# Editing a minibinder against a Listeria metallo-endopeptidase

The target is an ImmA/IrrE family metallo-endopeptidase from Listeria booriae.

Target sequence: MKYLKYYHPTESELRISKLLLAKGIIEPSDLTAENILNKFNLFVIEGDFPLSVHGLGIVLPRGLRNFEYRYQFFHEFVHNISHIGDQRKMDKNTRLKQEKQADSMAMYALIPYHMLHLIDFENNTIKNVCEIFGTNSEISNRRMEQIKNNILAHKPNYLEVHTVAFI

Starting binder: MKRFRVYGRRGRVLAFRLRKKNGEEEIVYAVSSSPEDEEVSEEAVERLALALLRALIAENPEYVSVEKIEEEEEE

Modelled complex:
């Protein structure tokens, strides 16, 4: 895709994409909580607050609906697959850093690198992203801004600017 | 909602021992999330983690038991 020629995924983004691909999560219709739970063999229950038991299961808060459920699921999912080892010794600043990473990783899991080629970069892009990936306008805009900034950061200065104007 | 994220901080971390029917043991970690201004008690995290793990055991015959690992507090 000509719009993604200079897109360079971060290490986290590429790792999430590879994990999803390894489980056969190839297209947006595969990005359901039910399919992910099945493919990663994760158990889920409802509870009073979010909780993750690494490699085994997730607790989601009761009463989440629509995109709130979807976002909270992906947030806990990325925590579930990202942290290994005894986290009881982790200090507060390191925990805060992990939460910031989880927000970015949840966005990468909702709109994965290996599916970016499906985006219509020329026509009604935000609406197209929302429809393809089941995201709201806020997340879709954040992802598209991240993509634009990534391309601009890696595009050679001598190339014509119009190749990025869609963003 | 102005933010799509429900919780901003990781809360408490507890460890549990899972025993398999073949005699193998597995140590797993439960990590909770809490609203920034709310603190979740260790007892609440333990109850919720055990609820998840016991439901998992009921559906997975390779596991036979789960118990919380008591940790020693250090500075």
């Amino acid at each position: 895709m000509k719009y993604l020629k200079y897109y360079h995924p971060t290490e986290s983004e590429l790792r999430i994409s590879k994990l999803l691909l390894a489980k056969g999560i190839i297209e947006p219709s595969d990005l359901t909580a039910e399919n992910i739970l099945n493919k990663f063999n994760l158990f889920v229950i409802e509870g009073d607050f979010p909780l993750s038991v690494h490699g085994l299961g997730i607790v989601l808060p009761r009463g989440l609906r629509n995109f709130e459920y979807r976002y909270q699921f992906f947030h806990e999912f990325v925590h579930n697959i990202s942290h290994i080892g005894d986290q009881r010794k982790m200090d507060k600043n390191t925990r805060l850093k992990q939460e910031k990473q989880a927000d970015s990783m949840a966005m990468y899991a909702l709109i994965p690198y290996h599916m970016l080629h499906l985006i219509d970069f020329e026509n009604n892009t935000i609406k197209n992203v929302c429809e393809i990936f089941g995201t709201n306008s806020e997340i879709s805009n954040r992802r598209m801004e991240q993509i634009k900034n990534n391309i601009l950061a890696h595009k050679p200065n001598y190339l014509e600017v119009h190749t990025v104007a869609f963003i | 909602m102005k933010r799509f994220r429900v919780y901003g901080r990781r809360g408490r971390v507890l460890a549990f021992r899972l025993r398999k029917k073949n005699g193998e043991e597995e140590i797993v970690y439960a990590v909770s999330s809490s609203p920034e201004d709310e603190e979740v008690s260790e007892e609440a995290v333990e109850r919720l983690a055990l609820a998840l793990l016991r439901a998992l055991i009921a559906e997975n015959p390779e596991y036979v038991s789960v118990e919380k690992i008591e940790e020693e507090e250090e500075e």

All structures and binding effects described here are computed predictions, not laboratory measurements.

## The first strand and the loops

The first mutant, F4->Y, leaves predicted affinity about the same. Either ring lies against target F67 and Y71, and the added hydroxyl finds no new partner. The starting design remains the current lead.

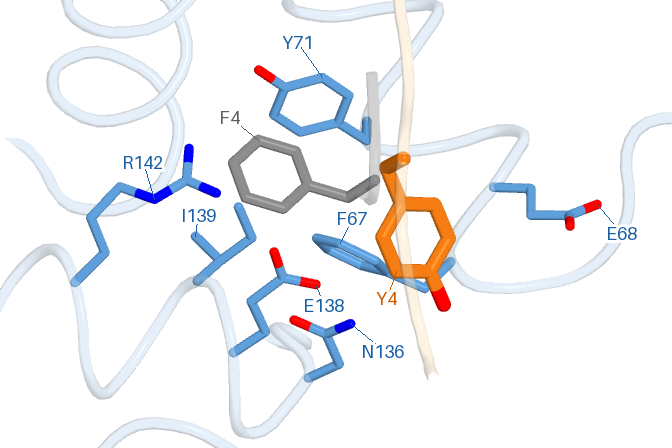
F4->Y beside target F67 and Y71, with the old side chain gray, the new one orange and target residues blue. Throughout, dashed lines are the polar contacts of just the one model drawn; a bond that most other predictions lack is treated as absent in the text.

R5->M/V13->P gives a predicted loss. M5 reaches target R88, but P13 keeps only R88 of the valine's two target partners, Q87 and R88. The binder shifts, and its R10 stops packing against target E99. Neither edit can be blamed individually.

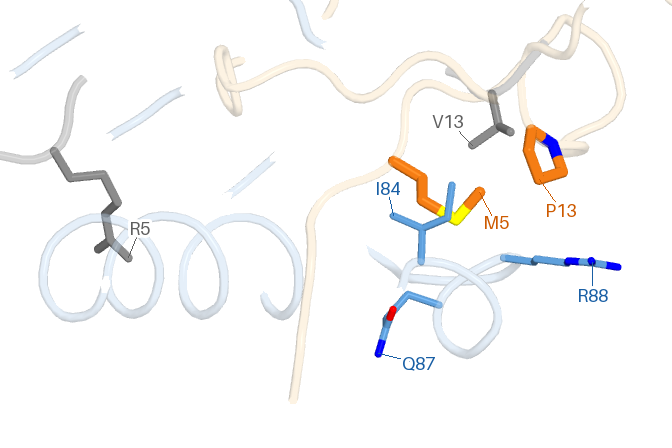
R5->M/V13->P near target I84, Q87 and R88, with the old binder overlaid on the new pose.

With Y63->W, predicted affinity is higher, and this mutant becomes the current lead. The contacts don't explain why: the tyrosine only grazes target L56, and the tryptophan has no consistent partner on the target.

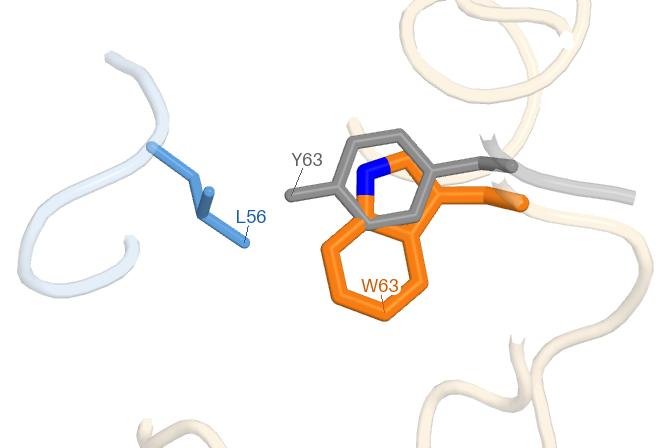
Y63->W shown with target L56.

V13->L/E36->R/V40->A produces a large predicted loss. Binder position 13 lets go of target Q87 and R88, the shorter A40 no longer reaches target F49, and position 36 has no stable contact either way. The pose also moves, so the cost may be spread over several loosened contacts.

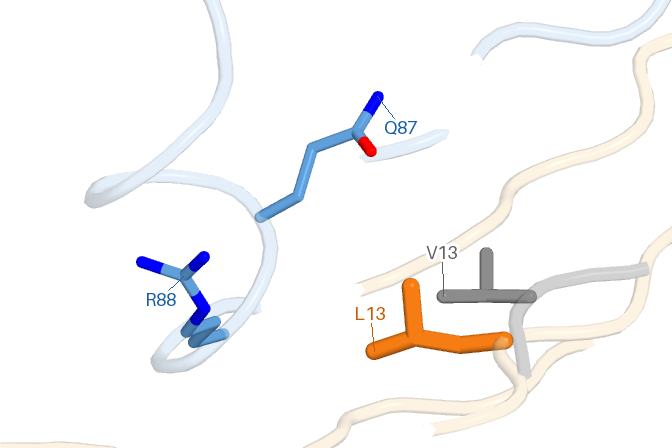
V13->L shown with target Q87 and R88.

For Y7->L/R10->H/A55->M, predicted affinity is lower. L7 gives up the tyrosine's packing against target P50 and Q72, while H10 loses the arginine's packing and backbone hydrogen bond with target E99. M55 adds target I45 to its F43 contact, apparently too little to offset the detached loop.

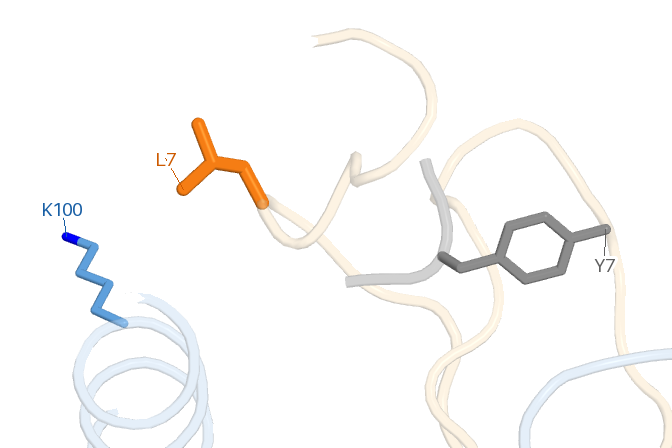
Y7->L near target K100, with the old binder overlaid on the new pose.

## The helix, strands and neighboring loops

L48->Q makes no real difference to predicted affinity and is not kept. The leucine rests on target F49, L51 and V59, whereas the glutamine lies along target G47, D48 and F49 and hydrogen-bonds to the backbone of the latter two. Binder Y29 also loses its backbone bond to target H54, so the gains and losses may cancel.

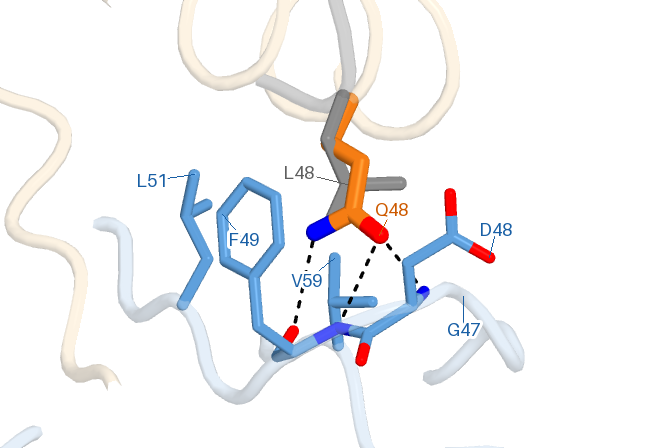
L48->Q among target G47, D48, F49, L51 and V59.

F4->H/V13->F/E71->Q comes out as a predicted loss. The more polar H4 leaves target F67 and Y71, F13 only brushes target H54 and R88, and neutral Q71 cannot keep the glutamate's salt bridge to target R88. All three sites lose contact as the binder moves, so any could contribute.

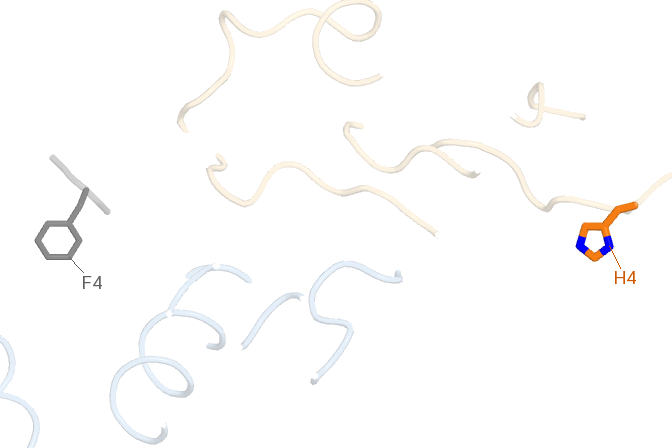
F4->H with the old binder overlaid on the new pose and no target residue near enough to draw.

V31->S/L52->F brings a predicted gain and becomes the current lead. S31 preserves the backbone pairing with target S52, and its hydroxyl allows a new hydrogen bond to target H54. F52 covers the leucine's largely hydrophobic target patch (F43, I45, V53, G57, I58 and V59) and extends to target L56. Both changes look useful, but this mutant cannot separate them.

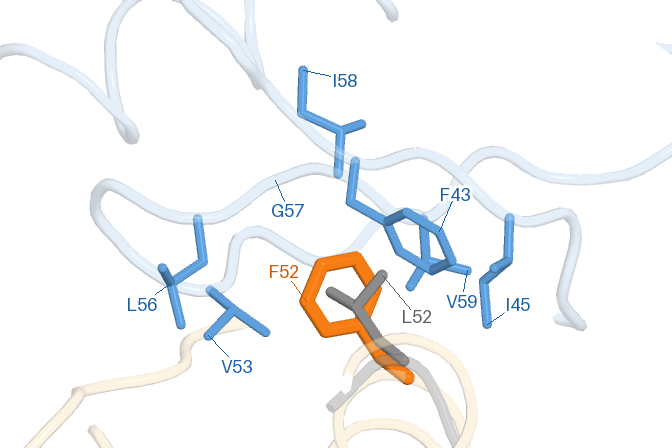
L52->F against target F43, I45, V53 and L56 through V59.

After E59->A, predicted affinity is essentially unchanged, and the current lead stays. Alanine touches target F43 just as glutamate does, which suggests that this contact has no need for a charge.

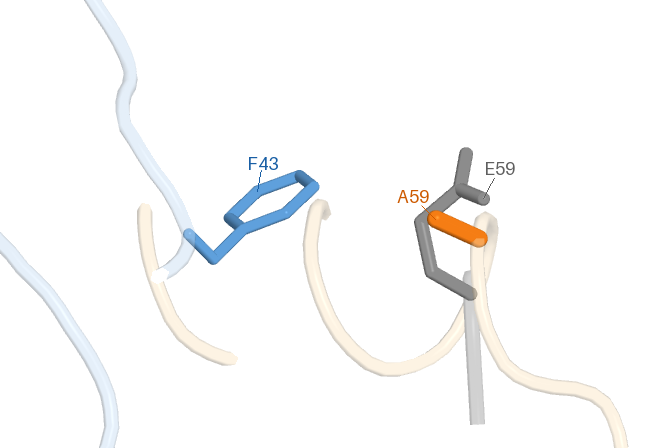
E59->A next to target F43.

F52->R lowers predicted affinity. The arginine retains target F43 and I45 but loses V53 and the stretch from L56 to V59. Binder A55 also comes away from target F43. Since this is a single edit, position 52 is responsible, probably because a charged guanidinium group is costly to bury against nonpolar side chains.

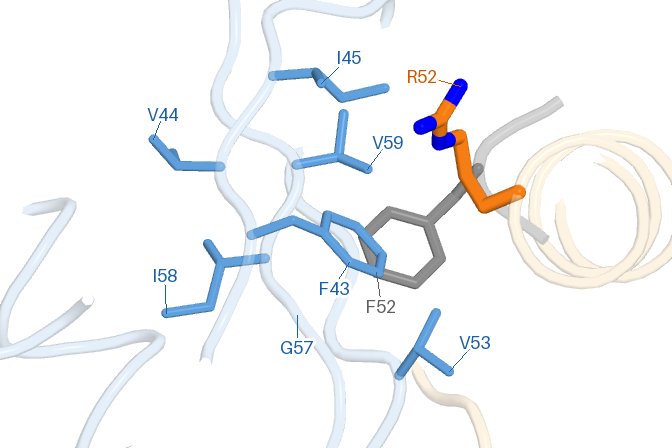
F52->R shown with target F43, I45, V53 and V59.

With V13->P/S32->G/L48->Q, predicted affinity is higher, and all three edits pass into the current lead. Position 13 switches from target Q87 to R88, while G32 gives up the serine's contact with target F49. Q48 hydrogen-bonds to the backbone of target D48 and F49, this time also preserving the packing against F49, L51 and V59.

The binder settles differently too: its F4 moves from target F67 and Y71 to R95 and L96, and its R5 forms a salt bridge with target E76. L48->Q is neutral alone on an earlier lead, and V13->P appears in a losing pair, so context may matter. Glycine might make room for the new pose, but S32->G is never tested alone.

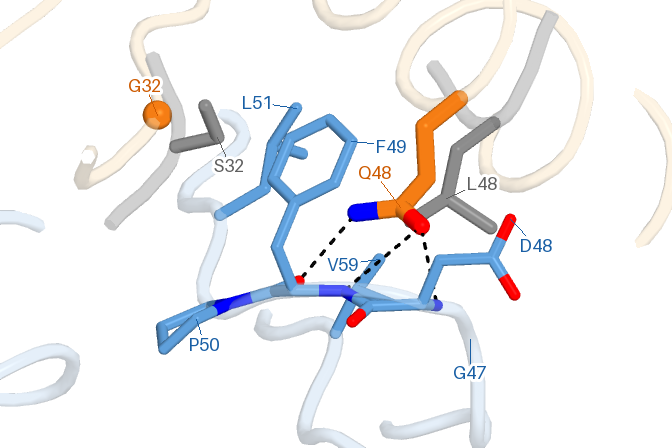
S32->G/L48->Q beside target G47 through L51 and V59.

## The paired strand and the helix face

S33->L/A55->M/E59->N results in a predicted loss. L33 holds the backbone pairing with target P50 but has no hydroxyl to bond with target E99. Positions 55 and 59 both leave target F43, and binder R5 loses hydrogen bonds to target H79 and R95. The disrupted polar contacts and the reduced cover on F43 are both plausible causes.

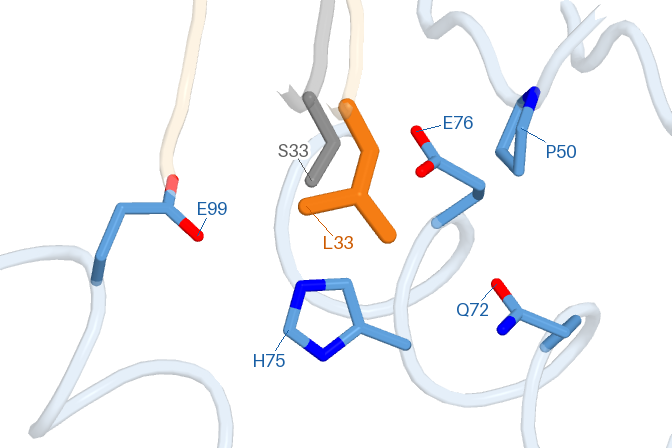
S33->L among target P50, Q72, H75, E76 and E99.

For F52->V/L53->Q/E74->R, predicted affinity is far lower. The short valine reaches only target V53 out of the whole hydrophobic patch. Q53 drops marginal contacts, and reversing the charge at binder position 74 removes a salt bridge to target K89. The pose changes as well, separating binder R5 from target E76. An underfilled patch is a likely contributor, though it is not isolated here.

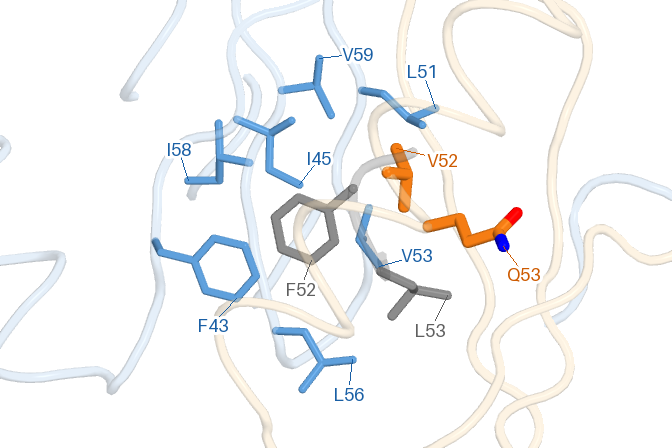
F52->V/L53->Q shown with target F43, I45, L51, V53, L56, I58 and V59.

F52->L/E71->D leaves predicted affinity about level and is not carried forward. Leucine loses target F43 and L56 but still covers I45, V53 and G57 through V59, while D71 sheds only a glancing contact with target R88. A sizable hydrophobic side chain therefore seems sufficient at binder position 52, which cautions against crediting the earlier V31->S/L52->F gain to the ring alone.

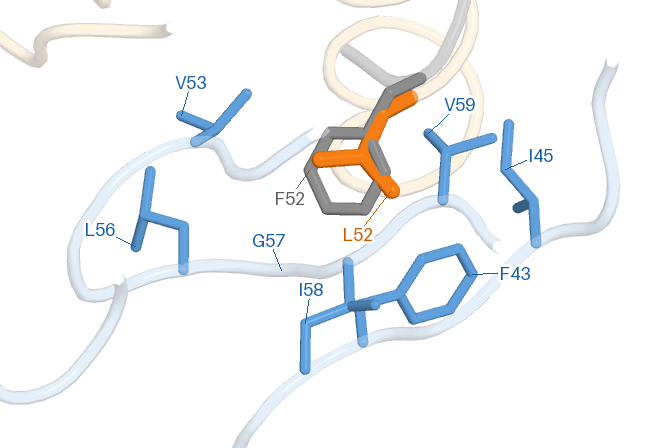
F52->L against target F43, I45, V53 and L56 through V59.

V45->I/Q48->G/E59->A gives a predicted loss. Binder I45 and A59 maintain the contacts with target F49 and F43, respectively. Glycine, having no side chain, loses the glutamine's hydrogen bonds and most of its packing, and the binder shifts. With E59->A neutral on an earlier lead, Q48->G is the main suspect, although V45->I is not ruled out.

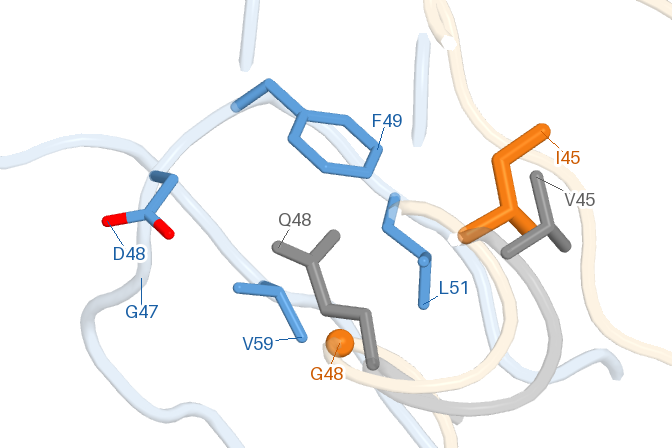
V45->I/Q48->G near target G47, D48, F49, L51 and V59.

With E42->K/E59->D, predicted affinity is lower. Local changes are small: binder position 42 loses a faint contact with target R95, and D59 still meets target F43. Yet the pose changes, pulling binder F4 off target R95 and L96 and breaking the salt bridge from binder R5 to target E76. Repulsion between the new lysine and target R95 is possible, but the contacts don't establish it.

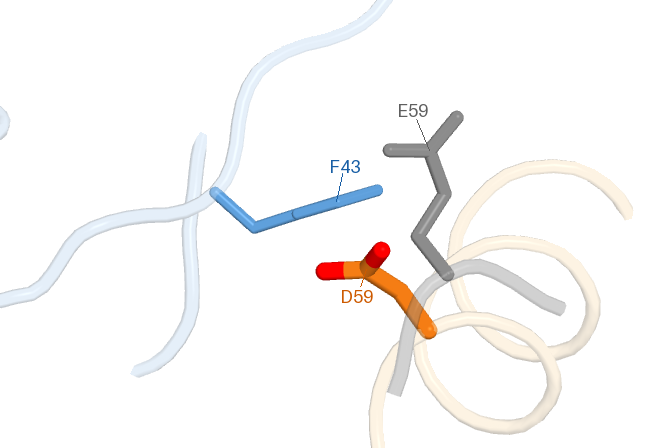
E59->D next to target F43.

## The interface as a whole

The best design carries V13->P/V31->S/S32->G/L48->Q/L52->F/Y63->W, and its predicted affinity is far higher than that of the starting binder.

Final binder: MKRFRVYGRRGRPLAFRLRKKNGEEEIVYASGSSPEDEEVSEEAVERQALAFLRALIAENPEWVSVEKIEEEEEE

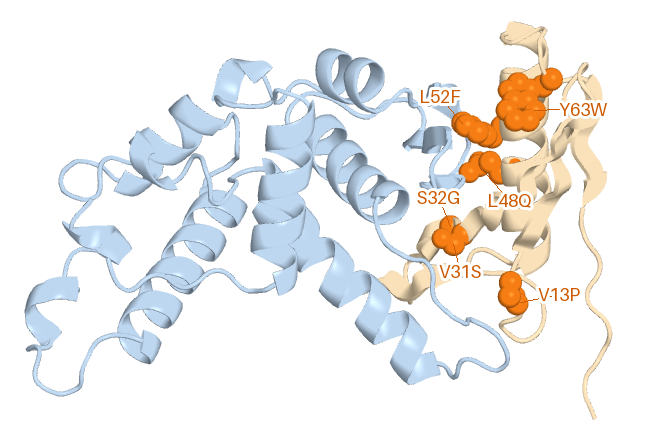
The final complex, with the target pale blue, the binder pale orange and side chains that differ from the start as orange spheres.

The predictions favor a binder that pairs a strand with the target and lays a helix over the adjoining hydrophobic surface. Binder positions 29, 31 and 33 make backbone hydrogen bonds to target H54, S52 and P50. Serines at 31 and 33 add bonds to target H54 and E99.

On the binder helix, position 52 wants a large nonpolar side chain, either phenylalanine or leucine, for the patch around target I45, V53 and V59. Position 48 suits a side chain long enough to reach target F49 and L51, with glutamine also able to bond to the target backbone. Position 59 tolerates alanine.

The favored pose, reached with binder P13, G32 and Q48 together, puts binder F4 against target R95 and L96. It also pairs binder R5 with target E76 and E99, and binder E74 with target K89. Binder W63 is favored without an evident contact to explain it.

The clearest thing to avoid is arginine at binder position 52. Less directly, the combined mutants argue against valine at 52, glycine at 48, leucine at 33, positive charges at 42 or 74, and loop edits that surrender contacts without replacing them.